# Side-chain requirements for a minibinder against a bacterial thioesterase domain

The target was a bacterial thioesterase domain-containing protein. Its binding site combined helices bearing V12, L16, T72 and F76, a strand running from R31 to A36, and loops near P7, V80 and L142.

Target sequence: MSEHKPPTHEDVIEYLRDIEPRTVHQTLGLRITRFAAEGCVVETEVDARLFQHAGIVHGGIYALMAESAASTAAAFAVDVSQFRVAGQEISCSHVRPATGGSLRAEARLIHRGKSSLVYLADVENDGKLVSTCRITMAVRPLAG

Starting design: RRRRRRRDDDDDDDDEEELEELEEAYEQLEKMIAKLLRAIAGTSNPRVQPQLLAQLYFYAYVFPQAADLIERLRRQ

Predicted starting complex, target first:
Amino acid sequence: MSEHKPPTHEDVIEYLRDIEPRTVHQTLGLRITRFAAEGCVVETEVDARLFQHAGIVHGGIYALMAESAASTAAAFAVDVSQFRVAGQEISCSHVRPATGGSLRAEARLIHRGKSSLVYLADVENDGKLVSTCRITMAVRPLAG
Amino acid sequence: RRRRRRRDDDDDDDDEEELEELEEAYEQLEKMIAKLLRAIAGTSNPRVQPQLLAQLYFYAYVFPQAADLIERLRRQ
Repeated sequence: MSEHKPPTHEDVIEYLRDIEPRTVHQTLGLRITRFAAEGCVVETEVDARLFQHAGIVHGGIYALMAESAASTAAAFAVDVSQFRVAGQEISCSHVRPATGGSLRAEARLIHRGKSSLVYLADVENDGKLVSTCRITMAVRPLAG
Repeated sequence: RRRRRRRDDDDDDDDEEELEELEEAYEQLEKMIAKLLRAIAGTSNPRVQPQLLAQLYFYAYVFPQAADLIERLRRQ
């Protein structure tokens, strides 16, 4: 309840305990395994939670992982004390199915503008390309 | 930049590169947390402060070490 005091360790731990089970990352087992302003990696193991009706990974999972990787990288690419980022556009070509193993989405920054960042992201299943994506992240001032 | 996994005894080199990348990311995280904490302390704007807190909590959500970093840096 601090008006403008930094949170304590206990405040952070309590917040995380409340929010963690309510995220798509927790629900689907997505992990951020590398991050930098230039790019991030999101990984998960394939299991039935990711399947669509025909028993292969739903293509939307690839898009979700790609945007998560880009969104995370974008949060490190801007001064978050003055700006926030939000997904604006994603385009994916899903080129191969997946039924097991692991998925790895790697996003790399290809354009830094004043109000936008553009990433390319490839999603691989055990080293084989399953989707290639382009993501535009909007950069907006806080309180705007 | 794409990384290739080796299938031989050179795994130690890949591990060292990953550790260096993690250390650089940790330093960047520390800098951002420090900026967020200073901004939180410097504003009473009720529309801005929740957004700063949300960014700070996002870092804490993503990185297991972030809670300890936040505590250490808030004392400064």

The 76-residue binder met this site with two helices. All structures and binding outcomes described here were computational predictions, and none was measured. Each variant was compared with the best design up to that point, called the working design.

## 1. L52A

L52A was expected to reduce affinity sharply. On the binder's second helix, L52 had rested against target S81 and L142, and with alanine the complex could not be modelled reliably. The leucine probably filled a space between two target loops that a methyl group could not. The starting design was retained.

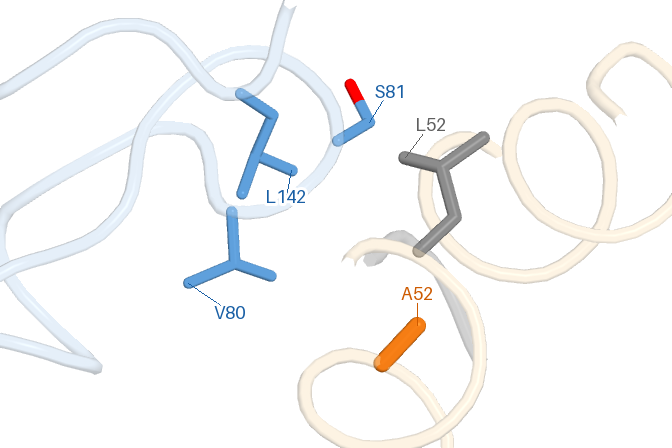
Binder mutation L52A near target V80, S81 and L142, with the old side chain gray, the new one orange and target residues blue. In every panel, a dashed line is a polar contact in that particular model; a bond that most other predictions lack is treated as absent in the text.

## 2. Q28W and Y61I

Predicted affinity was lower with Q28W and Y61I, and the pair was dropped. Binder Q28 had lain against target F76 and hydrogen-bonded to its backbone, while binder Y61 had touched target L16, E20 and T23, hydrogen-bonding to the last. No dependable binding geometry emerged. Either the added bulk at 28 or the lost ring at 61 could have been responsible.

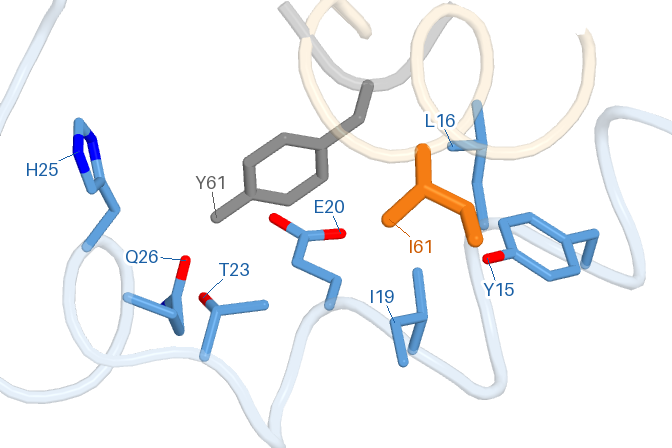
Y61I, laid onto the earlier design's pose, near target L16, E20 and T23.

## 3. L29H and Q51V

Together, L29H and Q51V left predicted affinity about the same. Binder H29 kept the leucine's contact with target F76 and added F35, which binder A25 ceased to touch. V51 met target R84 but gave up the glutamine's contact with L142 and hydrogen bond to the A143 backbone. Gains and losses may have balanced, and neither mutation was kept.

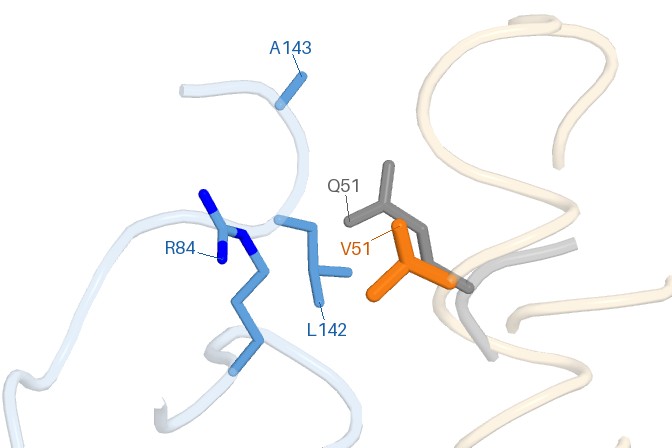
Q51V beside target R84, L142 and A143.

## 4. Q55K and Y59S

The combination of Q55K and Y59S was expected to reduce affinity. Binder Q55 and Y59 had both leaned on target V80 and hydrogen-bonded to the target backbone, at F83 and A75 respectively; Y59 had also touched F76. The variant's placement was uncertain, and it was discarded. Serine probably lacked the reach of tyrosine, and lysine replaced a neutral amide with a charge, but their effects could not be separated.

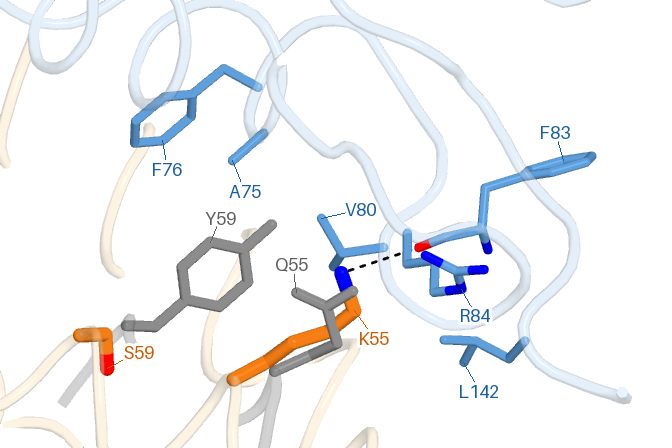
Q55K and Y59S near target A75, F76, V80 and F83.

## 5. A25F and Q55K

Predicted affinity fell steeply when A25F accompanied Q55K. Binder A25 had sat against target F35, where a phenyl ring might have been too large, and the amide at 55 was again lost. The model gave no trustworthy arrangement of the chains. Two unfavorable variants now shared K55, which cast suspicion on it without isolating it. The starting design remained in place.

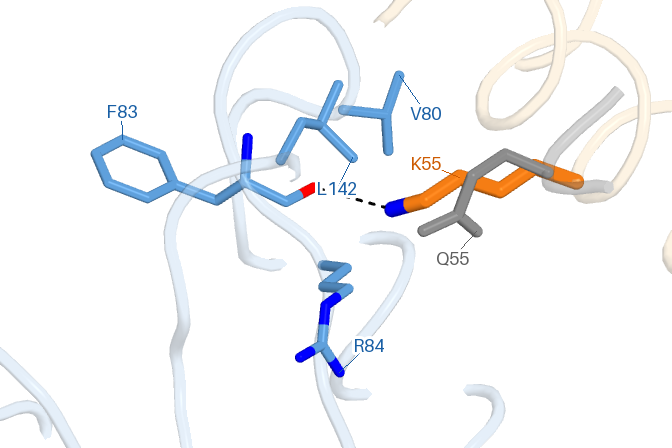
Q55K among target V80, F83, R84 and L142.

## 6. M32Y and F58Y

M32Y with F58Y gave lower predicted affinity and was set aside. Binder M32 had contacted target V80, and binder F58 had contacted target T72. The variant could not be positioned with confidence. A rigid ring in place of flexible methionine, or a hydroxyl added at a packed surface, might each have disturbed the fit.

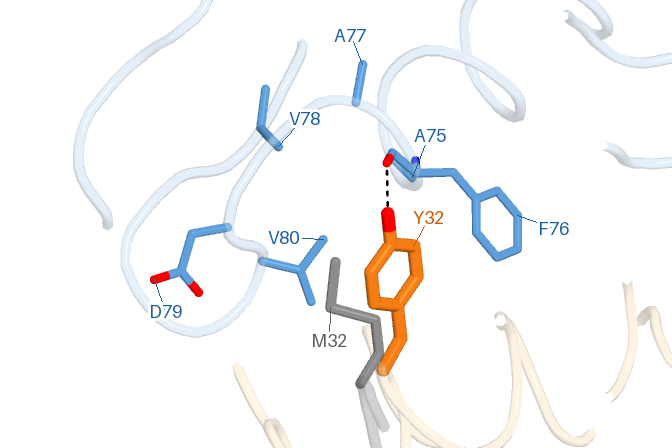
M32Y beside target F76, D79 and V80.

## 7. F58N and Y61W

Little change in affinity was predicted for F58N and Y61W. Binder N58 lost the contact with target T72, while W61 moved from target L16, E20 and T23 to H25, I32 and S68. The binder shifted, bringing its L22 to target F35 and its M32 to target A75. The larger indole may have compensated for the lost phenyl ring. The pair was not adopted.

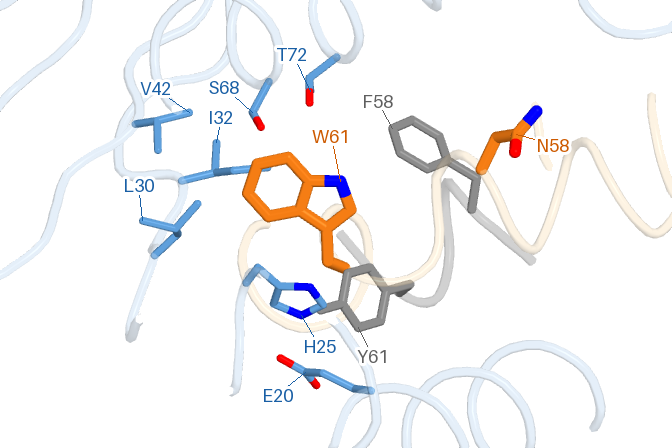
Y61W and F58N near target H25, I32, S68 and T72.

## 8. V48G and I70K

V48G and I70K were expected to reduce affinity greatly. Binder V48 had only grazed target L142 and A143, whereas binder I70 had made a hydrophobic contact with target V12. No reliable complex was obtained. Glycine could have loosened the start of the second helix, and lysine could have placed a charge against a nonpolar surface. Both were discarded.

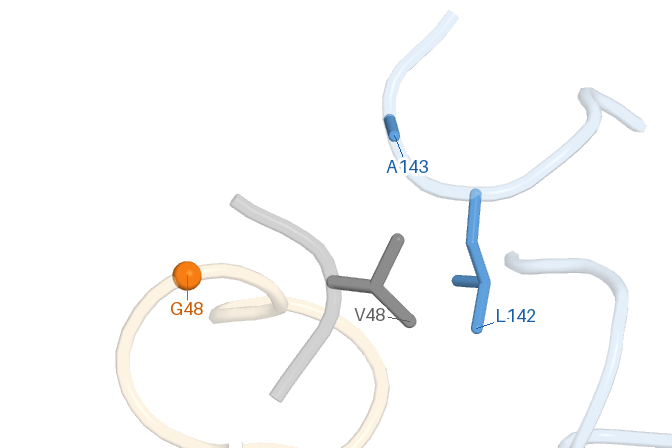
V48G, laid onto the earlier design's pose, beside target L142 and A143.

## 9. Q28R

Q28R alone had no appreciable effect on predicted affinity. The arginine stayed against target F76 but hydrogen-bonded to the backbone of F35 instead of F76. The binder moved, and its F63 gained target I32 and T72. One long polar side chain apparently served as well as another here, and the glutamine was retained.

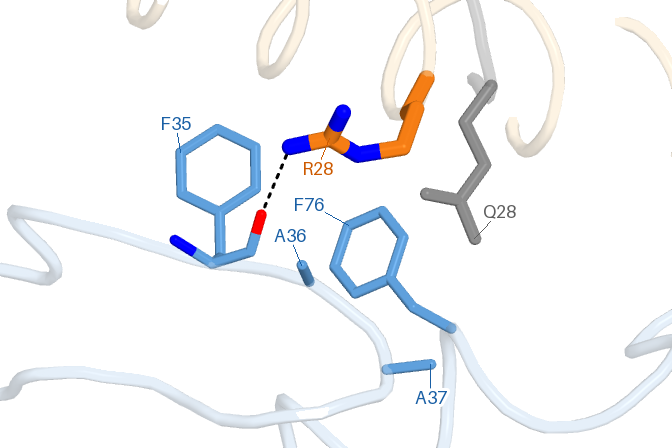
Q28R beside target F35 and F76.

## 10. P64L

P64L was expected to enhance affinity. The proline, within the binder's second helix, had made no persistent target contact, whereas leucine reached target I13 and L16. The binder settled differently: its L22, A25 and V48 gained target F35, F76 and A143 respectively, while its L52 left S81 and its A60 left L16.

Leucine plausibly helped both by covering a hydrophobic patch and by restoring the backbone hydrogen-bond donor that proline lacks. This variant became the working design.

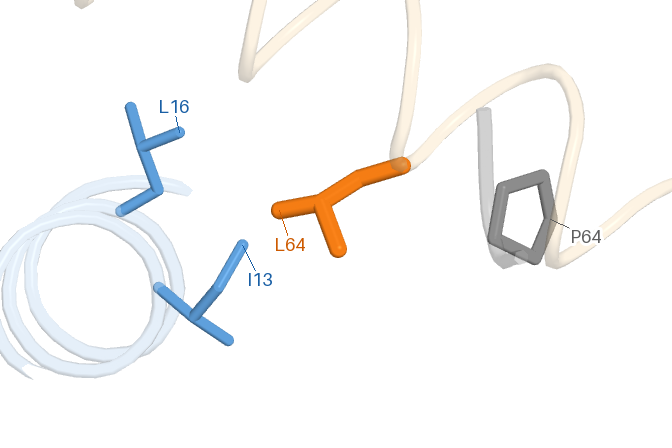
P64L next to target I13 and L16.

## 11. E20D

Predicted affinity was essentially unchanged by E20D. Neither glutamate nor aspartate at this position on the binder's first helix held a lasting contact with the target. Shortening the side chain while preserving its charge therefore seemed immaterial, and the mutation was not carried forward.

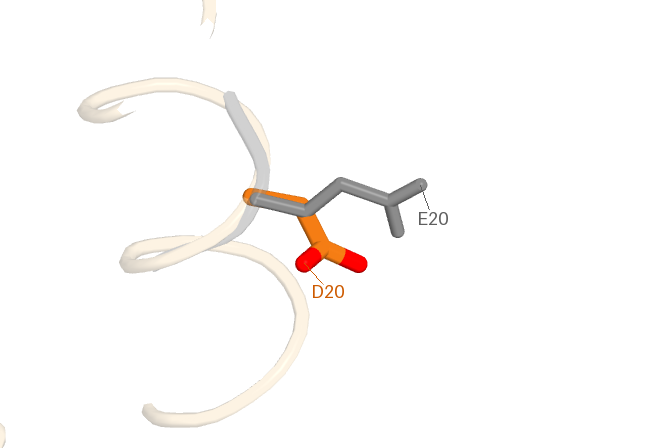
E20D, with no target residue close enough to be drawn.

## 12. N45D

N45D likewise left predicted affinity about where it was. In the loop between the binder's helices, the asparagine had not consistently touched the target, and the aspartate only brushed target A143 and G144. The new charge apparently found no useful partner, so N45 stayed.

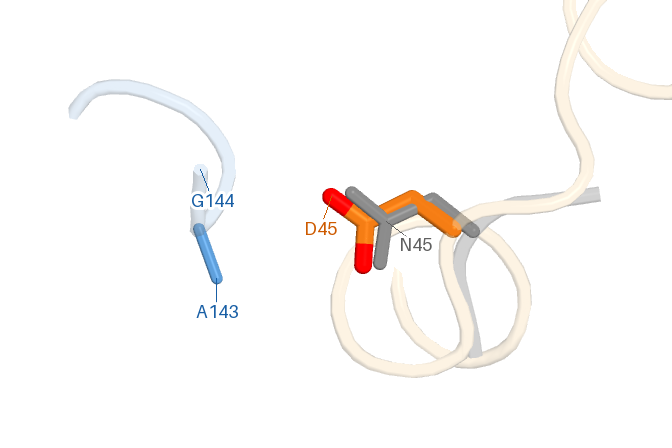
N45D near target A143 and G144.

## 13. E21N and Q51Y

E21N combined with Q51Y was expected to reduce affinity. Binder E21 had formed a salt bridge with target R34 in the working design, and asparagine made no regular contact. Y51 still lay against target R84 and L142 but lacked the glutamine's hydrogen bond to the A143 backbone.

The earlier variant with V51 had lost that bond without a net cost, which pointed tentatively to the salt bridge, although tyrosine's bulk could also have mattered. The pair was rejected.

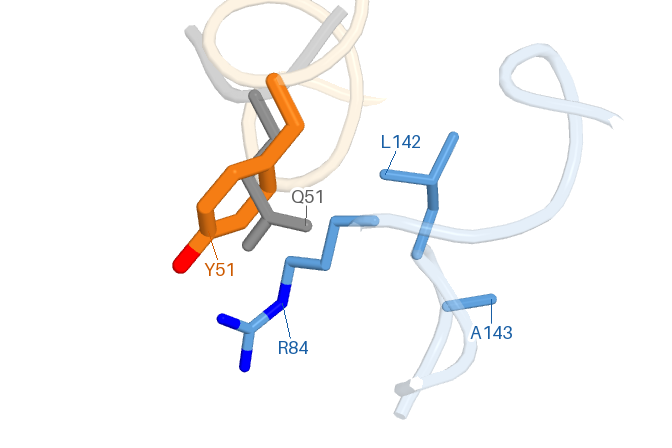
Q51Y beside target R84, L142 and A143.

## 14. M32Y and F63A

A lower affinity was predicted for M32Y with F63A, and neither was kept. Binder Y32 touched target F76 and V80, as methionine had. A63 lost the phenylalanine's marginal contacts with target H9 and I13, and binder F58 left target S71. These small differences did not clearly explain the result. M32Y had now appeared in two unfavorable variants, though never alone.

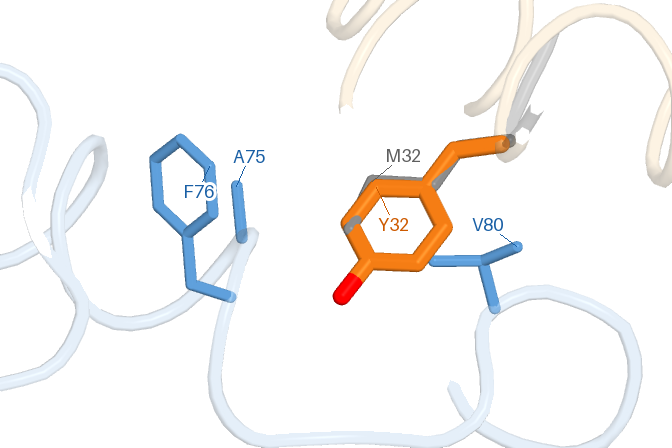
M32Y near target A75, F76 and V80.

## 15. Q55N and V62L

Predicted affinity was higher with Q55N and V62L. Binder N55 preserved the glutamine's hydrogen bonds to the backbone of target V80 and F83, but lay against V80 instead of R84. L62 kept the valine's contact with target T72 and lost F35. Binder L36 and L52 both gained target S81, while binder M32, Y61 and Q65 lost target F76, H25 and I32 respectively.

The shorter amide may have drawn the binder toward the target's V80 loop, and leucine generally suits a helix better than valine. Neither could be credited alone, and both entered the working design.

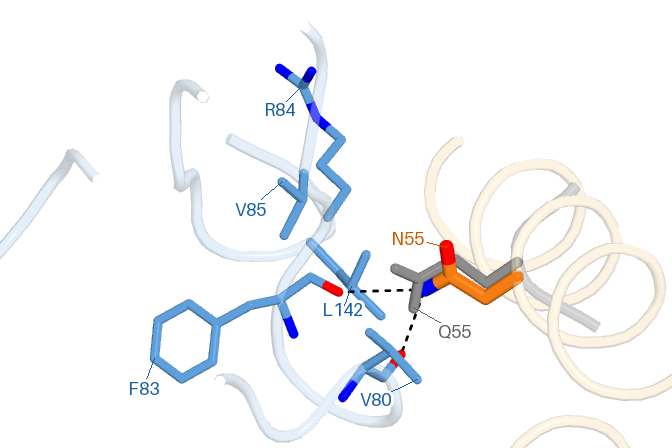
Q55N beside target V80, F83 and R84.

## 16. L62K

L62K was expected to reduce affinity. The lysine retained contact with target T72 and added a hydrogen bond to it. Binder Y61 also gained a hydrogen bond to target T23, but binder Q65 lost one to target E20. The new bonds perhaps failed to repay the cost of partly burying a charge where valine and leucine had both fitted. L62 was retained.

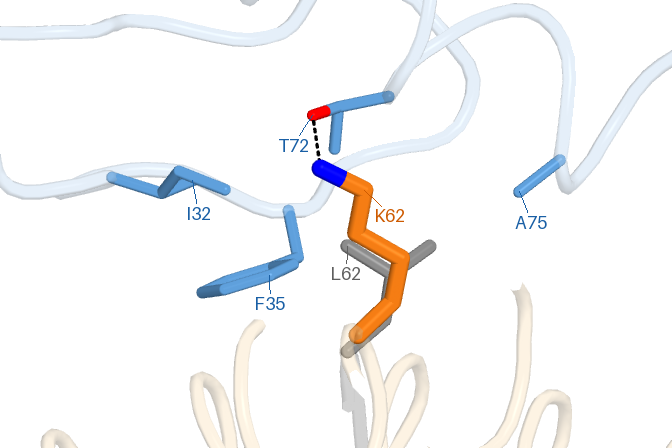
L62K among target I32, F35, T72 and A75.

## 17. A66Q

Predicted affinity was far lower with A66Q, which was discarded. Glutamine touched target F35, as alanine had, but the binder's first helix lost the E21 salt bridge to target R34, the L22 contact with F35 and the A25 contact with F76. Binder L29, Y59 and L62 found new contacts, apparently without compensating. The longer side chain probably crowded a close approach to F35 and displaced its neighbors.

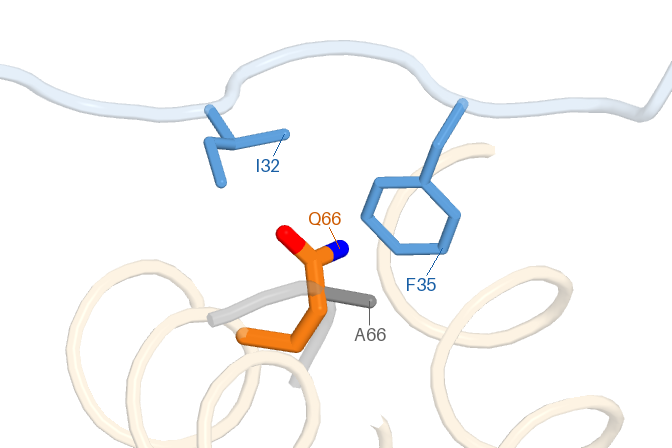
A66Q next to target I32 and F35.

## 18. L53V and Y61F

L53V and Y61F together made little difference to predicted affinity. Binder V53 no longer reached target P7, and F61 touched target H25 instead of E20. Binder M32 and Q65 regained target F76 and I32, while binder R72 came near the like-charged target R31. These changes may have offset one another, and the tyrosine hydroxyl appeared dispensable in this setting. The working design was left unchanged.

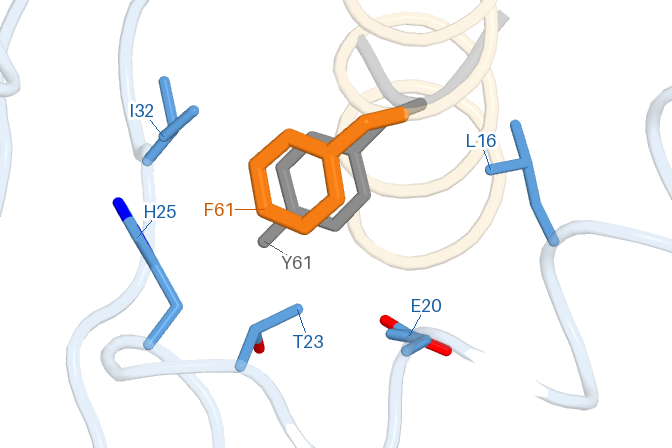
Y61F near target L16, E20 and H25.

## 19. L37F and V48R

L37F with V48R was expected to enhance affinity, and both were carried forward. Binder F37 contacted target T8 and H9, where leucine had contacted P7 and H9. R48 stayed against target A143, lost L142, and added hydrogen bonds to the backbone of S81 and A143. Binder M32 regained target F76, although L36, Q51 and N55 each lost a contact.

Arginine's reach and multiple donors plausibly allowed it to bridge two target loops, and the phenyl ring offered a broader surface. Their separate contributions remained unresolved.

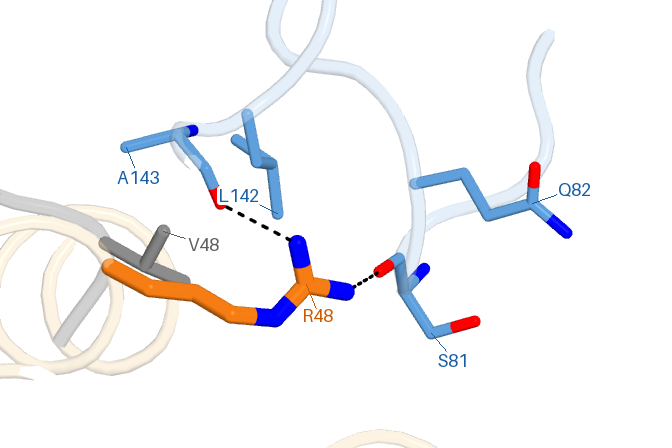
V48R beside target S81, L142 and A143.

## The final design and the preferences of the site

The last variant was the best overall, carrying L37F, V48R, Q55N, V62L and P64L. Its interface was modelled with confidence, and its predicted affinity was far higher than that of the starting design.

Final design: RRRRRRRDDDDDDDDEEELEELEEAYEQLEKMIAKLFRAIAGTSNPRRQPQLLANLYFYAYLFLQAADLIERLRRQ

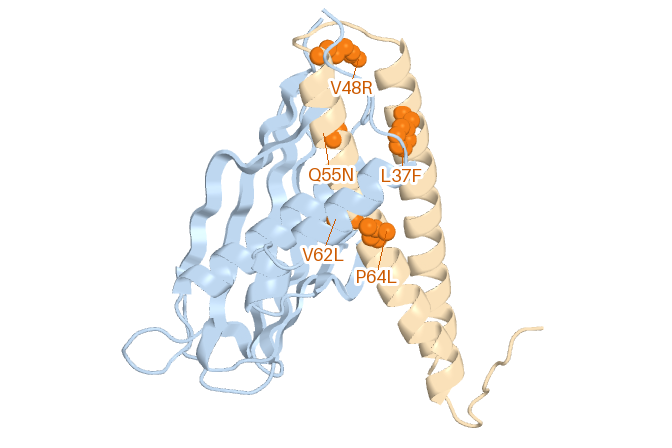
The whole final complex, with the target pale blue, the binder pale orange and side chains that differ from the start shown as orange spheres.

The predictions favored nonpolar side chains of suitable size. The clearest evidence came from single mutations in the binder: leucine at 52 against target S81 and L142, leucine at 64 against target I13 and L16, and a small alanine at 66 against target F35. Position 62 preferred a hydrophobic residue to lysine. Binder L22, A25, L29 and M32 covered the target surface formed by F35, F76 and V80, while F37 met target T8 and H9.

Polar groups appeared most useful where they met exposed target backbone, as binder R48, N55 and Y59 did, or an opposite charge, as binder E21 did at target R34. This support was less direct, because those positions were only changed in pairs. Binder position 61 accommodated different aromatic rings, and 28 accepted glutamine or arginine.

The predictions argued against alanine at 52, lysine at 62, proline at 64 and glutamine at 66, and more tentatively against tyrosine at 32 and lysine at 55. Overall, they favored a binder that filled the hydrophobic patches and hydrogen-bonded to the target's loops without crowding target F35.